# Antibody Fv designs against ribosomal protein bL21

The target is large ribosomal subunit protein bL21 from Corynebacterium aurimucosum: MYAIVKTGGKQYKVAEGDLVKVEKIEGEPGSSVALTPVLLVDGATVKSKAADLEKVSVSAEIVEQGKGPKIDILKYKNKTGYKRRLGHRQPVTTLKITGIK

Starting Fv, numbered sequentially along each chain (H: heavy, L: light, target residues unprefixed): VH: EVQLEQSGAELMKPGASVKISCKATGYTFTKFFMEWIKQRPGHSLEWIGEILPKNGDTYYNEKVKGKVTFTADASSNTAYMQLSSLTSEDSAVYYCARRKHGADYWGQGTTLTVSS VL: DIELTQSPATLSVTPGDSVSLSCRASQSVIYVLHWYQQKSHESPRLLIKYASELQSGIPSRFSGSGSGTDFTLSINSVETEDFGVYFCQQARIRPNTFGGGTKLDIK

All structures and outcomes here were computed from models of the binding interface, not measured.

## The CDR loops from G17 to E61

Design 1 combined H:L52A + H:R99Q + L:A91E. In the starting Fv, H:L52 lay against S32, H:R99 formed a salt bridge with E61 while sitting near the like-charged K96, and the backbone of L:A91 hydrogen-bonded to K96. Computed binding went down sharply. The Fv could not be placed reliably, so the cause was unclear, though a shorter side chain at S32 and less positive charge near E61 were both plausible costs.

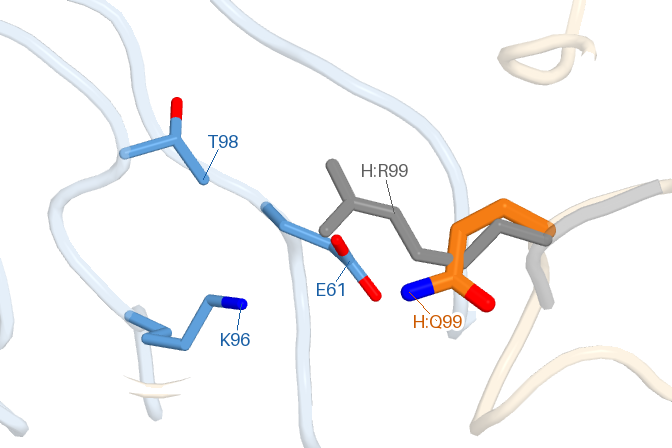
H:R99Q near E61, K96 and T98, overlaid on the parent's pose, with the old side chain gray, the new one orange and target residues blue. These views use one predicted model apiece and draw its polar contacts as dashes; the text counts only contacts that most of the models share.

In design 2, H:F32H + H:R99G + H:H101Y, the bridging arginine was replaced along with two rings. H:F32 had covered E28, G30 and S31, while H:H101 had touched P29 and V63 and bonded to E61 through its backbone. This Fv underperformed badly in silico. With no dependable pose, the contacts offered no explanation.

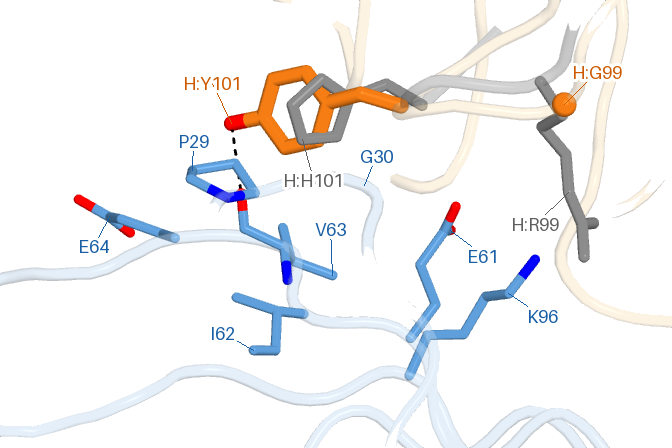
H:H101Y and H:R99G beside P29, G30, E61 to E64 and K96.

H:F32Y + L:I30M + L:Y31V, design 3, added a hydroxyl to the ring over G30 and changed two CDR-L1 residues that rested on L19. It was predicted to bind far more weakly. H:Y32 gained a hydrogen bond to E28 and L:M30 still reached L19, but L:V31 lost steady contact. Uncovering part of that hydrophobic leucine was the likeliest cost.

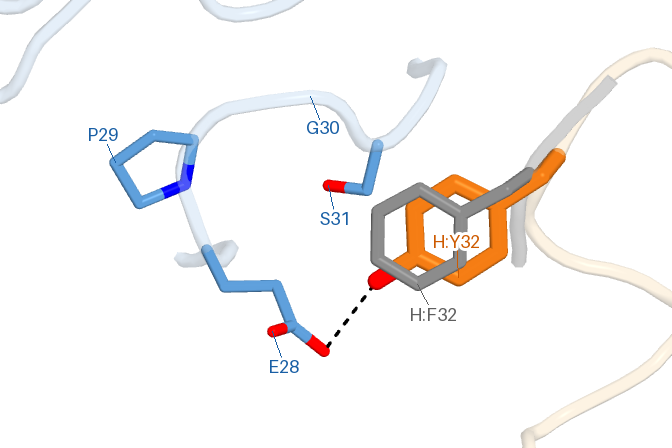
H:F32Y beside target residues E28 to S31.

Design 4 carried L:Y50L + L:R92E + L:I93H. L:Y50 had leaned on V63, L:R92 had lain against G17 and bonded to its backbone, and L:I93 had grazed E16 and G17. The modelled interaction got much weaker, and no reliable pose emerged. Swapping arginine for glutamate near the acidic E16 and D18 may have introduced repulsion.

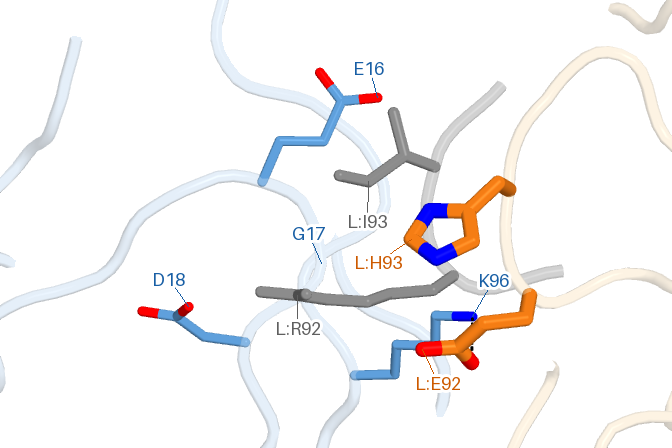
L:R92E and L:I93H near E16, G17, D18 and K96.

Design 5 was H:F32Y + H:H101G + L:I93L, altering the ring over G30, the histidine against P29 and V63, and the isoleucine that skimmed E16. Computed binding went up, and this design became the parent. H:Y32 covered G30 and S31, H:G101 kept the backbone bond to E61, and L:L93 settled against E16. Salt bridges appeared from L:R94 to E16 and from H:D57 to K101, while H:Y59 left K101. Removing the histidine may have let the loops seat better, but no replacement could be credited alone.

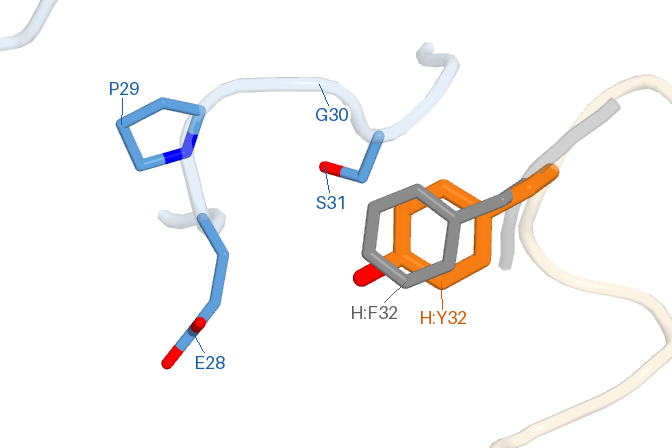
H:F32Y with E28, P29, G30 and S31.

## CDR-H3, CDR-L2 and the strand from E61 to E64

Design 6 introduced H:F33W + H:D57N + L:E53R. H:F33 had brushed S32, H:D57 had paired with K101, and L:E53 had made no lasting contact. Computed binding stayed about level, and the parent was kept. L:R53 formed a salt bridge with E64 and bonded to the V63 backbone, whereas H:N57 lost the bridge to K101 and H:W33 made only glancing contacts. The gained and lost charge pairs may have cancelled.

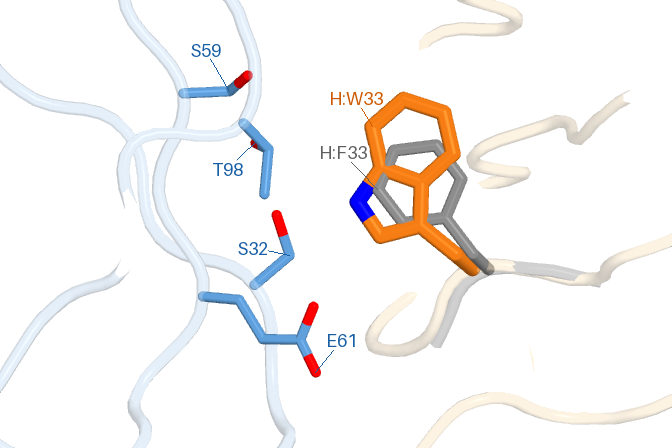
H:F33W near S32, S59, E61 and T98.

H:K100S + H:G101H + L:V32Y made up design 7. In the parent, H:K100 touched G30, H:G101 bonded to E61, and L:V32 sat against L19 and K96. The combination was expected to reduce affinity. H:S100 stayed on G30, H:H101 made broad contact from P29 to V63, and L:Y32 reached G17. However, neither L:Y32 nor L:I30 lay on L19 any longer, and the H:D57 bridge broke. The larger side chains may have shifted the Fv off more useful contacts.

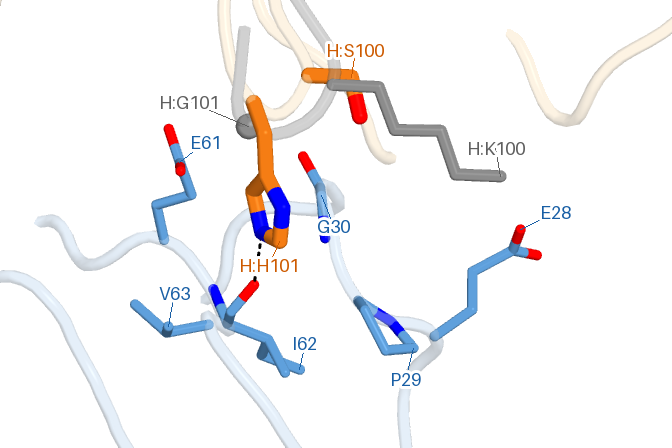
H:G101H and H:K100S between E28 to G30 and E61 to V63.

Design 8, H:R99K + H:K100A + L:E53R, replaced the arginine bridging E61, the lysine on G30 and the unengaged CDR-L2 glutamate. It outperformed the parent in silico and took its place. L:R53 lay along E64, paired with its carboxylate and bonded to the V63 backbone. H:K99 remained near K96 but gave up the E61 bridge, and H:A100 made only faint contact. Turning an acid into a base beside E64 probably helped, although the same replacement had brought no net gain in design 6.

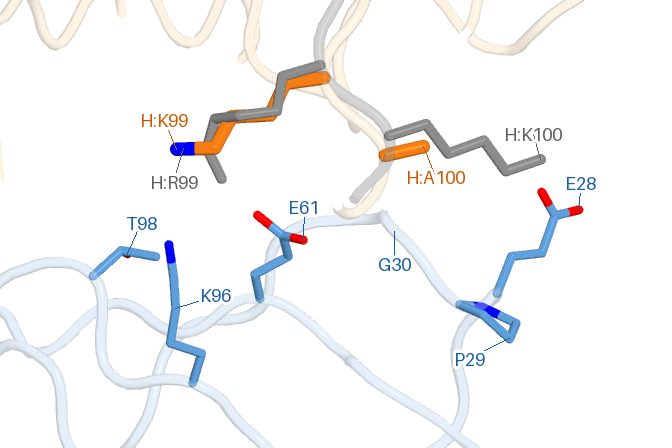
H:R99K and H:K100A near E28 to G30, E61, K96 and T98.

Design 9 tested H:K31F + H:G101S + L:Y50H. H:K31 had shared a backbone hydrogen bond with S32, H:G101 had bonded to E61, and L:Y50 had both bonded to E61 and rested on V63. The modelled interaction got weaker. H:F31 kept its bond, which needed no particular side chain, but H:S101 and L:H50 both lost theirs to E61. The salt bridges to E64 and E16 also disappeared, so the cost was probably spread across these acidic sites.

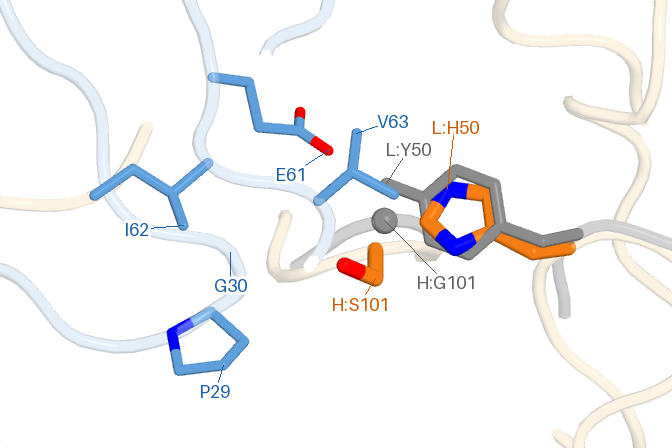
H:G101S and L:Y50H near P29, G30 and E61 to V63.

With H:Y32P + H:G101P + L:Y50F, design 10 changed the same two E61 partners, plus the tyrosine that covered G30 and S31 and now bonded to E28. It was predicted to bind more weakly. H:P32 hardly reached G30. H:P101 and L:F50 both touched V63, but neither bonded to E61, consistent with proline lacking a backbone NH and phenylalanine lacking a hydroxyl. The bond from L:R53 to V63 and the bridge to E16 were lost too.

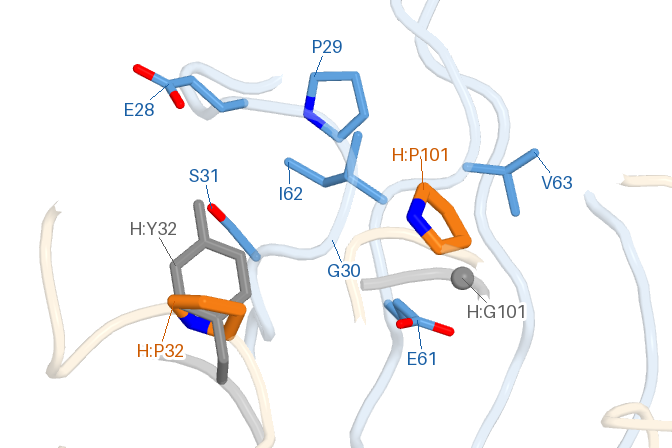
H:G101P and H:Y32P beside E28 to S31 and E61 to V63.

Design 11 was H:A100R + L:Y50M + L:R94K. H:A100 had skimmed G30 and E61, L:Y50 had engaged E61 and V63, and L:R94 had bridged to E16 and bonded to the T98 backbone. Computed binding went down. H:R100 gained a salt bridge with E28 and a bond to the P29 backbone. L:M50 kept only V63, and L:K94 held T98 but traded the E16 bridge for a backbone bond. The gains near E28 apparently did not repay the losses at E61 and E16.

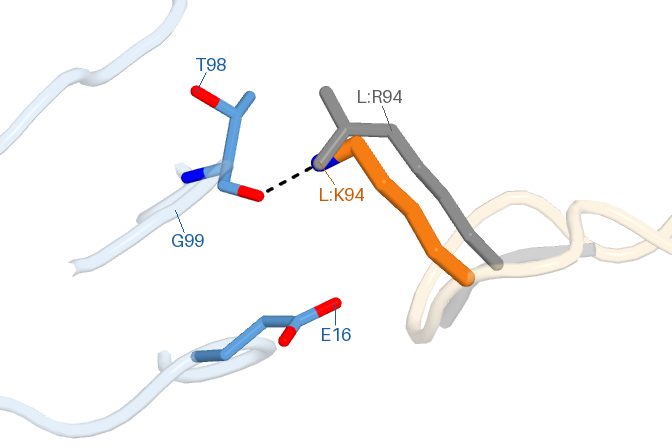
L:R94K near E16, T98 and G99.

## CDR-H1 and the stretch from E28 to S32

Design 12 put serine at three positions, H:Y32S + H:F33S + H:L52S. H:Y32 had spanned E28, G30 and S31, H:F33 had lightly touched S32 and T98, and H:L52 had lain on S32. It underperformed in silico. None of the serines held a steady contact, which suggested that this patch of small target residues needs some bulk from the binder.

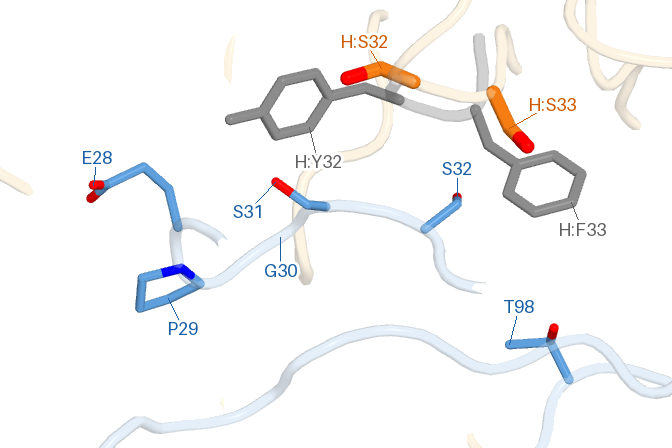
H:Y32S and H:F33S near E28 to S32 and T98.

In design 13, H:Y32H + L:Y31D + L:L93V replaced the tyrosine over G30, the tyrosine on L19 and the leucine against E16. These replacements were expected to reduce affinity greatly. H:H32 still covered G30 and S31 and bonded to the G30 backbone, but L:D31 and L:V93 scarcely reached the target. Light-chain contacts with K96, E61 and V63 were also lost, though L:R92 gained a bond to K96. As in design 3, withdrawing the ring from L19 was a likely cause, and aspartate is a poor partner for leucine.

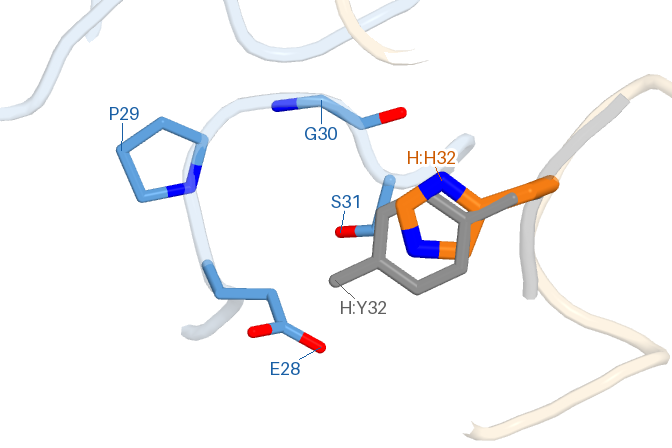
H:Y32H beside E28, P29, G30 and S31.

Design 14 joined H:Y32K + L:V32A + L:R53Y, changing the ring that spanned E28 to S31, the valine against L19 and K96, and the arginine engaging V63 and E64. The Fv was predicted to bind more weakly. H:K32 touched only G30 and did not pair with E28, L:A32 fell out of contact, and L:Y53 offered E64 just a hydrogen bond. Losing both hydrophobic contact and a charge pair probably accounted for the drop.

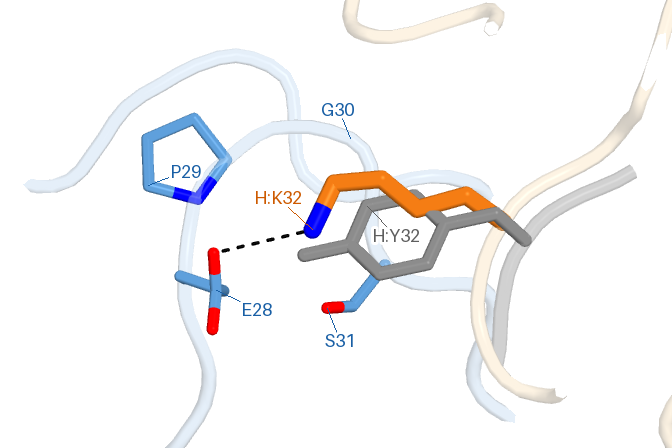
H:Y32K near target residues E28 to S31.

H:Y32E + H:L52D + L:Y31F, design 15, changed the residues lying on G30 and S31, on S32, and on L19. The modelled interaction got far weaker. No trustworthy pose was obtained, but two new carboxylates facing a surface bordered by E28 and E61 could have been repelled. Any role for the missing L:Y31 hydroxyl could not be separated out.

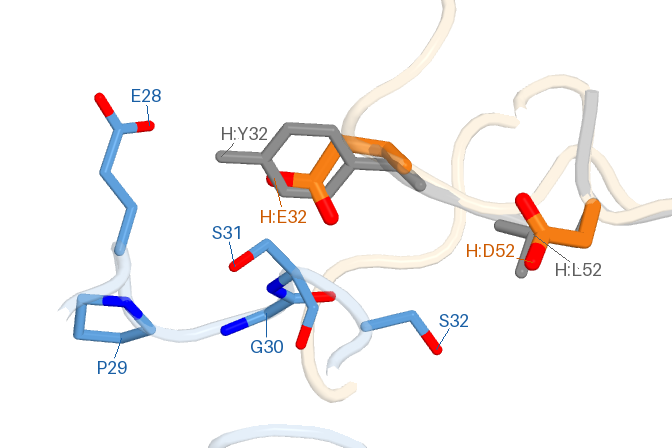
H:Y32E and H:L52D near E28 to S32, overlaid on the parent's pose.

Design 16 carried H:Y32Q + H:K99R + L:A91Q. H:Y32 had engaged E28, G30 and S31, H:K99 had sat near K96, and L:A91 had bonded to K96 through its backbone. Predicted affinity was essentially unchanged, so the parent stayed. H:Q32 touched only G30, while L:Q91 kept the K96 bond and L:R92 added another. H:R99 regained the E61 salt bridge, but H:G101 and L:Y50 lost their bonds to E61, and L:V32 left K96. The arginine may simply have taken over from the other E61 partners.

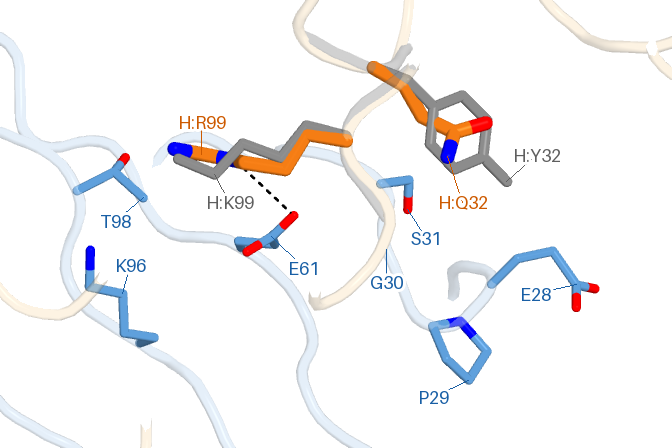
H:Y32Q and H:K99R near E28 to S31, E61, K96 and T98.

## The resulting interface

Design 8 was the best overall, carrying H:F32Y + H:R99K + H:K100A + H:H101G + L:E53R + L:I93L. It had a confidently modelled interface and was predicted to bind far more tightly than the starting Fv.

Its sequence: VH: EVQLEQSGAELMKPGASVKISCKATGYTFTKYFMEWIKQRPGHSLEWIGEILPKNGDTYYNEKVKGKVTFTADASSNTAYMQLSSLTSEDSAVYYCARKAGGADYWGQGTTLTVSS VL: DIELTQSPATLSVTPGDSVSLSCRASQSVIYVLHWYQQKSHESPRLLIKYASRLQSGIPSRFSGSGSGTDFTLSINSVETEDFGVYFCQQARLRPNTFGGGTKLDIK

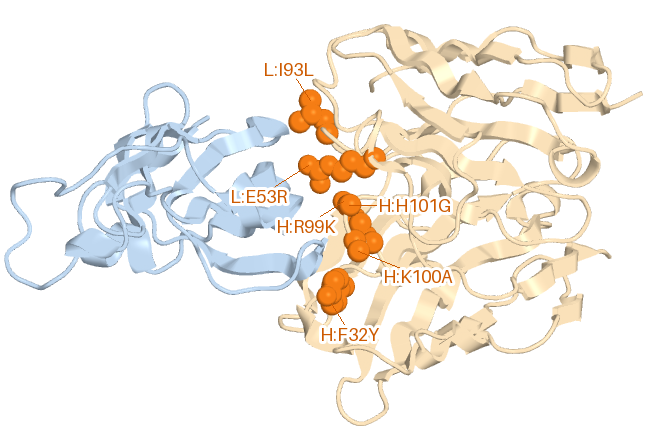
The final complex, with the target pale blue, the binder pale orange and side chains that differ from the start shown as orange spheres.

Replacements always came in threes, so preferences at single positions remain inferences. The predictions favored hydrophobic cover for L19 from L:I30, L:Y31 and L:V32, and for G30 to S32 from H:Y32 and H:L52, although glutamine at H:32 was tolerated in one combination. They favored arginine at L:53 for E64, at L:94 for E16 and T98, and at L:92 for the G17 backbone, with L:L93 resting on E16. E61 was served by the L:Y50 hydroxyl and the backbone of glycine at H:101, beside alanine at H:100 and either lysine or arginine at H:99. H:31 and L:91 contributed backbone bonds that survived a change of side chain.

The predictions disfavored combinations that stripped cover from L19, removed hydrogen bonds to E61 without a substitute, or brought new acidic side chains to this glutamate-rich face. Extra contacts from larger CDR-H3 residues did not raise computed binding when contacts elsewhere were lost.